The target is a glutaredoxin domain-containing protein from Chloroflexota.

Target sequence: MPNTEQPPADGVAIVYTHPTCGYCVLLKEDLSKDQIEYREIDVSKEPEKWSEVERLSGGDKITPVMVTATGEVEIGYKGIGCNYG

Starting nanobody, numbered sequentially along the chain: QVQLQESGGGLVAAGGSLRLSCAASGNIDNLLAMGWYRQAPGKERELVASIYSNGRTDYADSVKGRFTISRDNAKNTVYLAMASLKPEDTAVYYCAAEFARFDPYDPAIAYPEDYWGQGTQVTVSS

Co-folded model of the target and the binder:
Amino acid sequence: MPNTEQPPADGVAIVYTHPTCGYCVLLKEDLSKDQIEYREIDVSKEPEKWSEVERLSGGDKITPVMVTATGEVEIGYKGIGCNYG
Amino acid sequence: QVQLQESGGGLVAAGGSLRLSCAASGNIDNLLAMGWYRQAPGKERELVASIYSNGRTDYADSVKGRFTISRDNAKNTVYLAMASLKPEDTAVYYCAAEFARFDPYDPAIAYPEDYWGQGTQVTVSS
């Protein structure tokens, strides 16, 4: 199942973002409006995290990528993101 | 500017079928979702069906199994196939589209922007 992952240990969603990507802003606004807690990993500040993004996305340097509290992997915002590859 | 052109409404007997169409034109970059809403007299507008850019669909419970939303990406057109129509499906049906819009100087600044069609009447006679 390419769209599932082990749930985060603390039950808090993980969102991989890049500061130049407006789709990341839209996703974070939606999560805040729905009062969904998440941890943001800014890949421009932690470039080693791109390998995890690529693993989750099936090989793409794309943001946003979210691992939900239940372990579902969501690539892009409503299926659209920024590619840095 | 985006224009949404609906078509396909009309009068149909209960148990019948109709297909609604909605074509989007203008600045169609960064389309997030398209869908159909309906409003019957004296009622609030409600979601009927939506389709996201990644192909995910959502349906209202009252139409599941009877209505199918689909999209022709080449024509930027969504369709709502309505089968087994009931008098309670009678309403004005509105096409809607949601876009991501970006600041022209800073693509990290983005806003959702929604557009609506003018509506097409569907009337299901008993």

All structures and effects on binding are a prediction model's presumably reasonable guesses, and none has been measured.

## Variant 1

What does L32S + S53G + N54Q, spanning CDR1 and CDR2, do to the starting nanobody?

Prediction: Predicted binding is much weaker, so the starting design remains the template, the best design so far. In it, binder Leu32 packs against target Tyr77 and Lys78, while binder Ser53 and Asn54 hold the target loop from Lys78 to Ile80. The variant cannot be placed reliably. It may lose its grip on this loop, but no single substitution can be blamed.

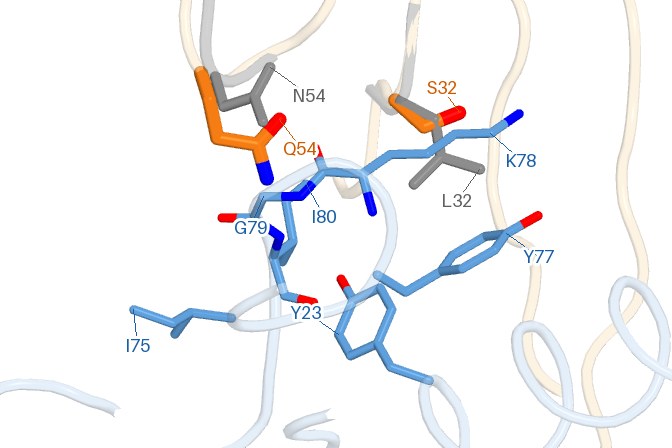
N54Q and L32S, laid onto the template's pose near target Tyr77, Lys78, Gly79 and Ile80, with old side chains gray, new ones orange and target residues blue. Only one of the repeated predictions is pictured each time, with dashes for its possible hydrogen bonds; the description keeps to bonds found in a majority of the models.

## Variant 2

How does L32I in CDR1 fare alone?

Prediction: It is predicted to diminish binding and is dropped. The pose becomes uncertain. Isoleucine matches leucine in size but branches nearer the backbone, so the fit against target Tyr77 and Lys78 may depend on shape as well as hydrophobicity.

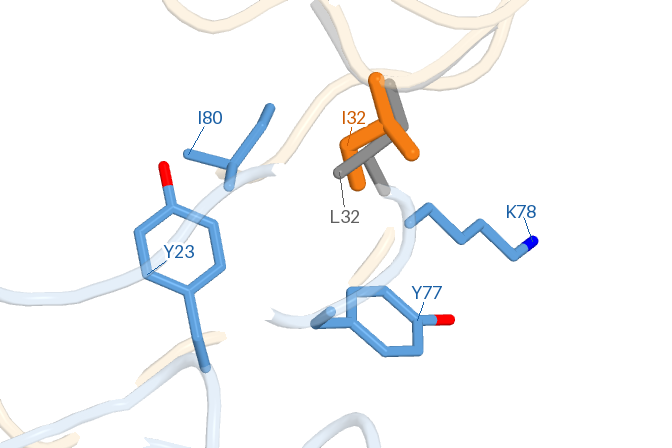
L32I beside target Tyr23, Tyr77, Lys78 and Ile80.

## Variant 3

What follows from A108P in CDR3?

Prediction: This substitution is predicted to be deleterious, and the template stands. Binder Ala108 rests against target Thr20, whereas the variant has no dependable pose. Proline restricts the backbone and might bend this stretch of CDR3 unfavorably.

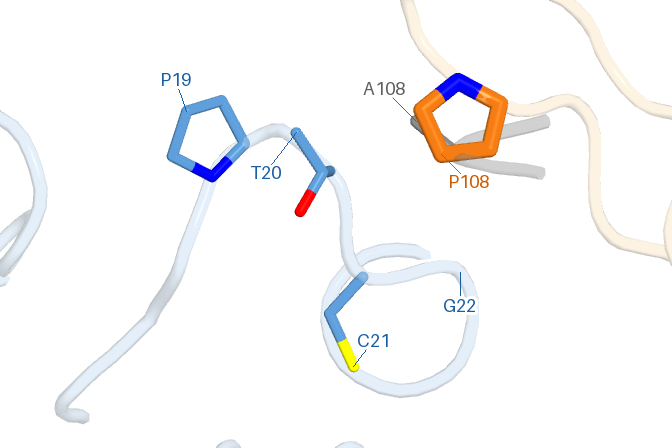
A108P near target Pro19, Thr20, Cys21 and Gly22.

## Variant 4

What is the effect of S53T in CDR2?

Prediction: It is predicted to be neutral and is not adopted. Binder Thr53 still lies against target Ile80 but lacks serine's hydrogen bond to the backbone of target Lys78. The added methyl group may compensate, or that bond may contribute little.

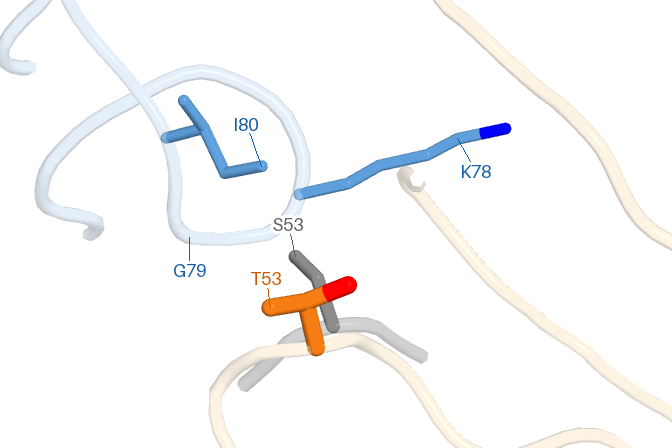
S53T beside target Lys78, Gly79 and Ile80.

## Variant 5

How does A110L in CDR3 compare with the template?

Prediction: Predicted binding is weaker, so alanine stays. Binder Ala110 sits against Gly22 and Leu26 on a target helix. With leucine, no clear arrangement emerges, perhaps because this close approach leaves little room for a larger side chain.

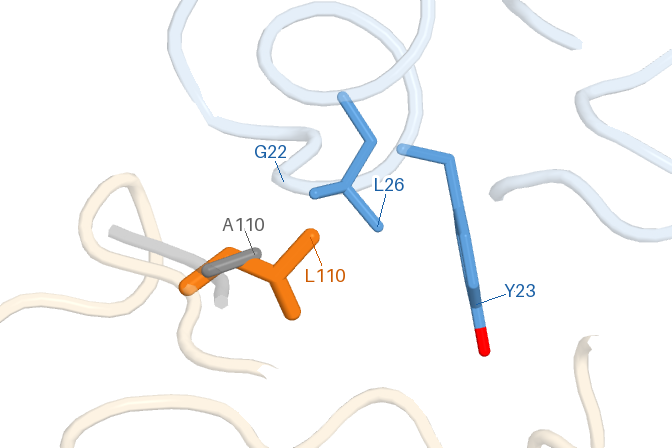
A110L near target Gly22, Tyr23 and Leu26.

## Variant 6

What happens with Y52Q in CDR2?

Prediction: It is predicted to boost binding greatly, and this variant becomes the template. Binder Tyr52 has no consistent contact with the target, while Gln52 packs against target Lys78. A slimmer, flexible polar side chain may settle beside the lysine more easily than a rigid ring.

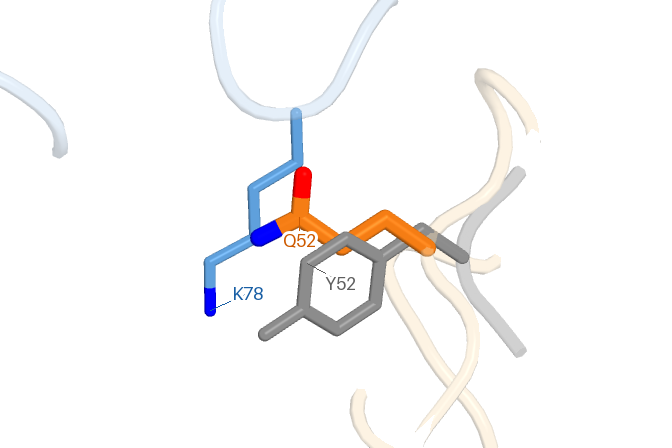
Y52Q beside target Lys78.

## Variant 7

What does D29S + L32I + A108D do across CDR1 and CDR3?

Prediction: The combination is predicted to be strongly deleterious and is discarded. In the template, binder Asp29 has no steady partner, Leu32 meets target Tyr77 and Lys78, and binder Ala108 meets target Thr20. The variant's contacts are too uncertain to read. L32I, already unfavorable alone, may contribute, as may the cost of placing a charged aspartate at the interface.

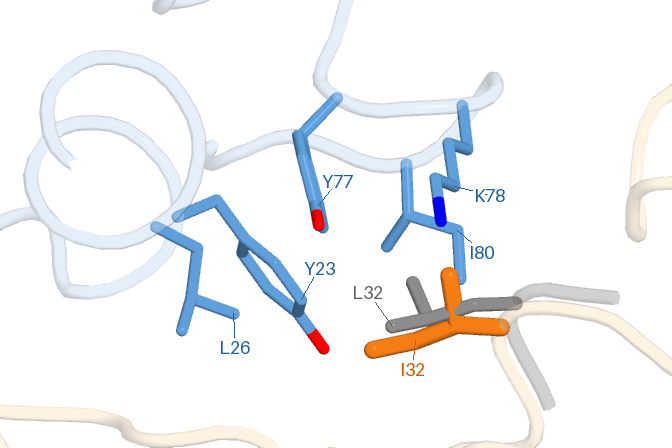
L32I near target Tyr23, Leu26, Tyr77, Lys78 and Ile80.

## Variant 8

How does L32I + S53G + F102W, with one substitution in each CDR, perform?

Prediction: Predicted binding is much weaker, leaving the template unchanged. Binder Ile32 keeps leucine's partners, and Trp102 adds target Cys82 to phenylalanine's contacts with target Gly22 and Tyr23. Binder Asn30 also gains packing against target Tyr23. However, binder Gly53 only grazes target Lys78 and Ile80, binder Pro107 loses its backbone hydrogen bond with target Gly22, and binder Ala108 leaves target Thr20. These losses may outweigh the gains.

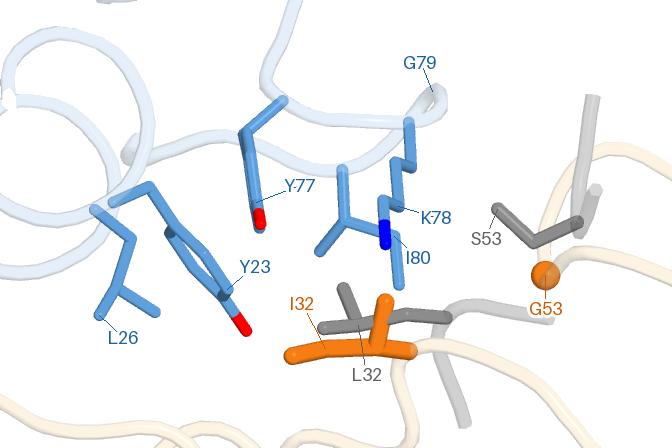
L32I and S53G near target Tyr23 and Tyr77 through Ile80.

## Variant 9

What comes of S53T + A108F + Y111R in CDR2 and CDR3?

Prediction: Together they are predicted to diminish binding, and none is kept. Binder Thr53 again lacks the hydrogen bond to target Lys78. Binder Phe108 still touches target Thr20, and binder Arg111, like the tyrosine it replaces, hardly reaches target Leu26. The backbone hydrogen bond between binder Pro107 and target Gly22 disappears, possibly because the bulky phenylalanine shifts the loop.

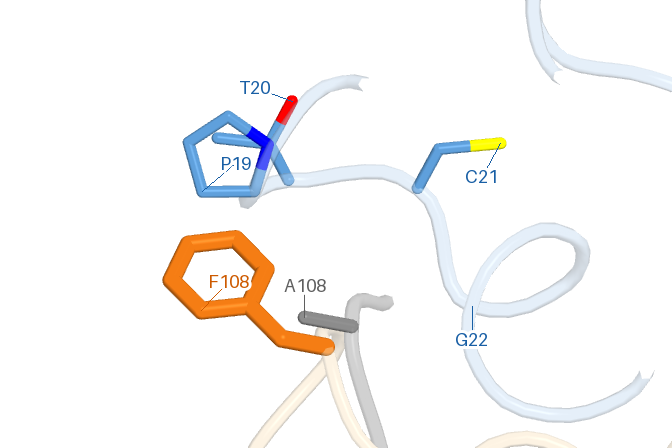
A108F beside target Pro19, Thr20, Cys21 and Gly22.

## Variant 10

How does P112L in CDR3 affect binding?

Prediction: Predicted binding is stronger, and P112L joins Y52Q in the template. Binder Pro112 only brushes target Leu26, whereas Leu112 packs against it. The longer side chain plausibly covers more of this hydrophobic spot on the helix. Binder Leu32 also gains a contact with target Ile80.

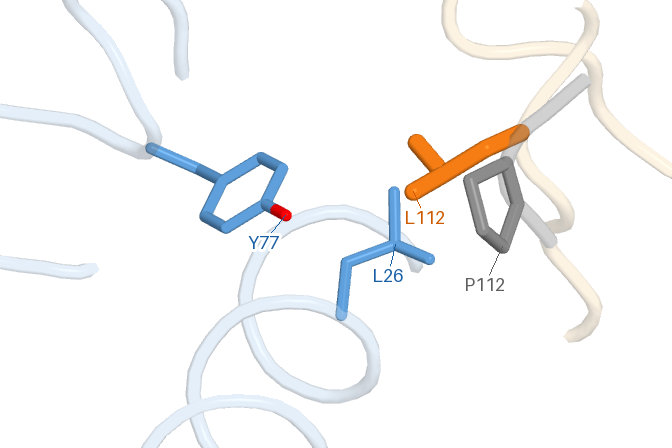
P112L near target Leu26 and Tyr77.

## Variant 11

What does L32I do on this template?

Prediction: It is predicted to diminish binding sharply, so leucine stays. Binder Ile32 retains target Tyr77 and Lys78 but no longer reaches target Ile80. Leucine's shape may bridge this loop better, though that loss may not account for the whole effect.

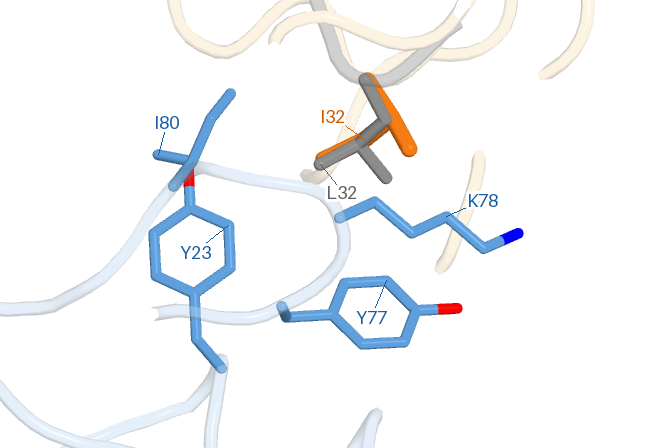
L32I among target Tyr23, Tyr77, Lys78 and Ile80.

## Variant 12

What about F102W in CDR3 by itself?

Prediction: It is predicted to be deleterious and is set aside. Binder Trp102 keeps target Gly22 and Tyr23 and adds Cys82, while binder Pro107 and Ala110 gain target Thr20 and Val25, respectively. Across the interface, binder Leu32 loses target Lys78 and Ile80, and binder Gln52 loses that same lysine. The larger ring may draw CDR3 in at the expense of the other loops.

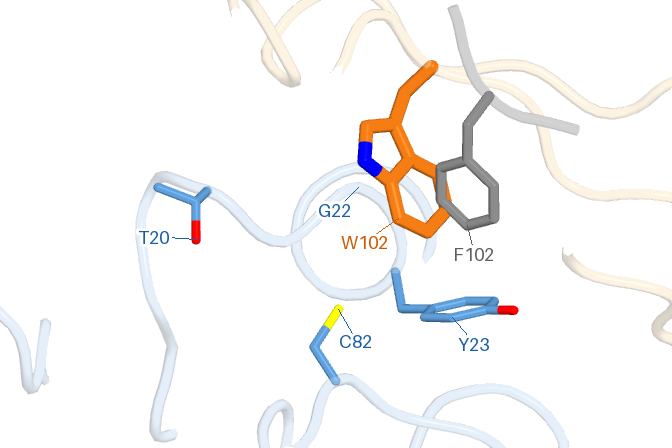
F102W beside target Thr20, Gly22, Tyr23 and Cys82.

## Variant 13

What results from L31A + S53G + F102W, spread over all three CDRs?

Prediction: The combination is predicted to be beneficial, and all three substitutions enter the template. Binder Trp102 extends phenylalanine's contacts to target Cys21 and Cys82. Binder Gly53 gives up serine's packing against target Ile80, but both it and Asn54 form backbone-to-backbone hydrogen bonds with target Lys78. Binder Ala31, like leucine before it, scarcely meets target Ile80.

Elsewhere, binder Leu32 gains target Tyr23, and binder Asn30 trades its hydrogen bond to that tyrosine for packing against target Ile80. Binder Pro107 loses its hydrogen bond to target Gly22, and binder Ala108 leaves target Thr20. Smaller side chains in CDR1 and CDR2 may let the nanobody fit the tryptophan while holding the target loop, but the credit cannot be divided among the substitutions.

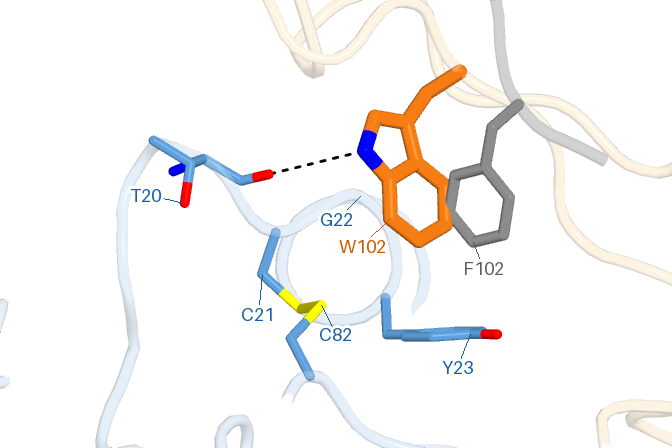
F102W near target Cys21, Gly22, Tyr23 and Cys82.

## Variant 14

How does the template respond to A100N in CDR3?

Prediction: Predicted binding is far weaker, and alanine is retained. Binder Ala100 lies against target Tyr23, and the variant yields no trustworthy pose. Asparagine may be too large or too polar for the space beside this aromatic residue.

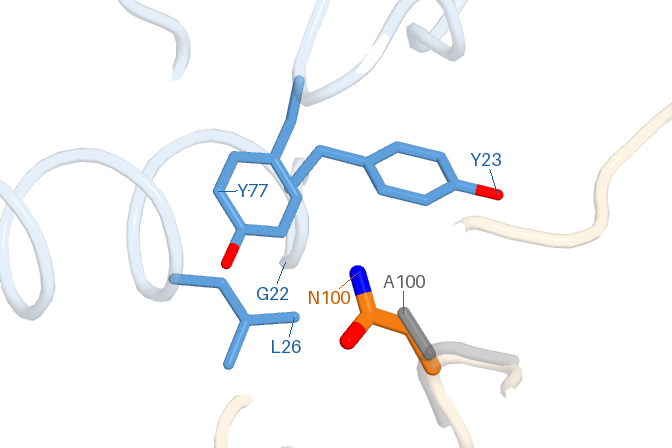
A100N, laid onto the template's pose near target Gly22, Tyr23, Leu26 and Tyr77.

## Variant 15

What is the effect of L32I alongside binder Ala31, Gly53 and Trp102?

Prediction: Predicted binding is about the same, and the template keeps leucine. Binder Ile32 holds target Tyr23, Tyr77 and Ile80 but loses Lys78. Binder Glu98 loses its salt bridge to that lysine, and binder Asn54 its packing against target Gly79. The contacts do not explain why these losses are tolerated.

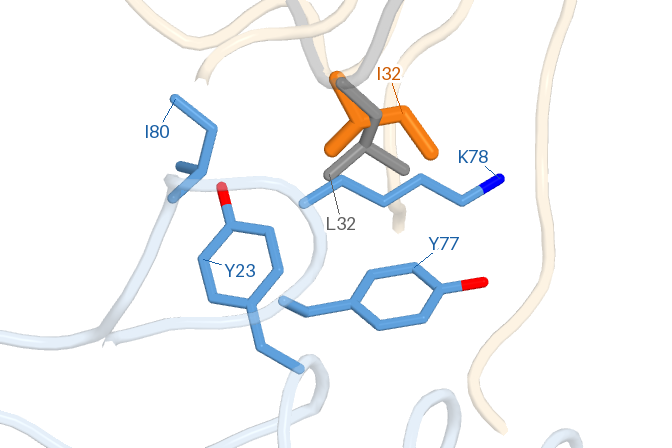
L32I next to target Tyr23, Tyr77, Lys78 and Ile80.

## Variant 16

Where does I28T + L32V + Q52Y, in CDR1 and CDR2, lead?

Prediction: It is predicted to diminish binding greatly and is not kept. Binder Val32 touches only target Lys78, losing Tyr23, Tyr77 and Ile80, and binder Asn30 moves from target Ile80 back to Tyr23. Binder Tyr52 still meets target Lys78, and binder position 28 has no steady contact either way. Valine's shorter reach and the reversal of Y52Q are both plausible causes.

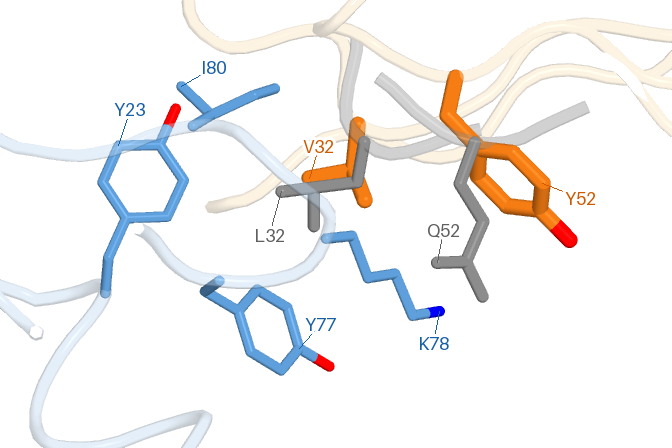
L32V and Q52Y near target Tyr23, Tyr77, Lys78 and Ile80.

## The resulting design

Variant 13 is the best overall, with much stronger predicted binding than the start and a confidently modelled interface. It carries L31A + Y52Q + S53G + F102W + P112L.

Final sequence: QVQLQESGGGLVAAGGSLRLSCAASGNIDNALAMGWYRQAPGKERELVASIQGNGRTDYADSVKGRFTISRDNAKNTVYLAMASLKPEDTAVYYCAAEFARWDPYDPAIAYLEDYWGQGTQVTVSS

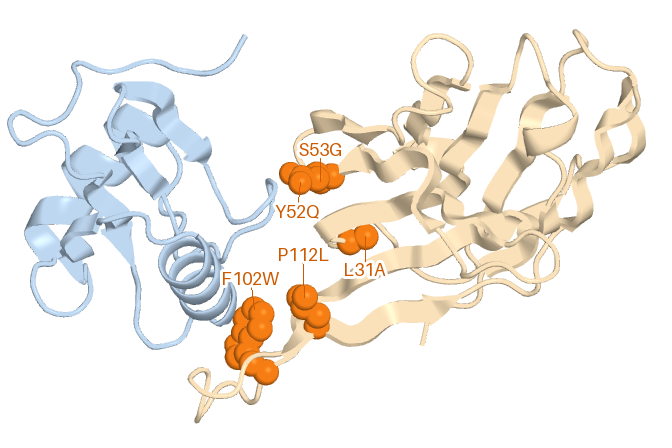
The whole final complex, with the target pale blue, the binder pale orange and side chains that differ from the start as orange spheres.

## What does this target want from a binder?

The predictions favor holding two target patches at once. At the target's Tyr77 to Ile80 loop, they favor a binder with hydrophobic Leu32 and flexible, polar Gln52. Target Lys78 is the hub, meeting both of these, the backbones of binder Gly53 and Asn54, and the negative charge of binder Glu98, although that salt bridge appears dispensable in one variant.

Along target Thr20 to Leu26, they favor small alanines at binder positions 100 and 110, and a leucine at 112 to reach target Leu26. Binder Trp102 is favored in the company of L31A and S53G, but not alone.

The predictions argue against asparagine at binder position 100, proline at 108 and leucine at 110. They also discourage replacing binder Leu32: isoleucine is at best neutral, and the combinations containing serine or valine both fare much worse.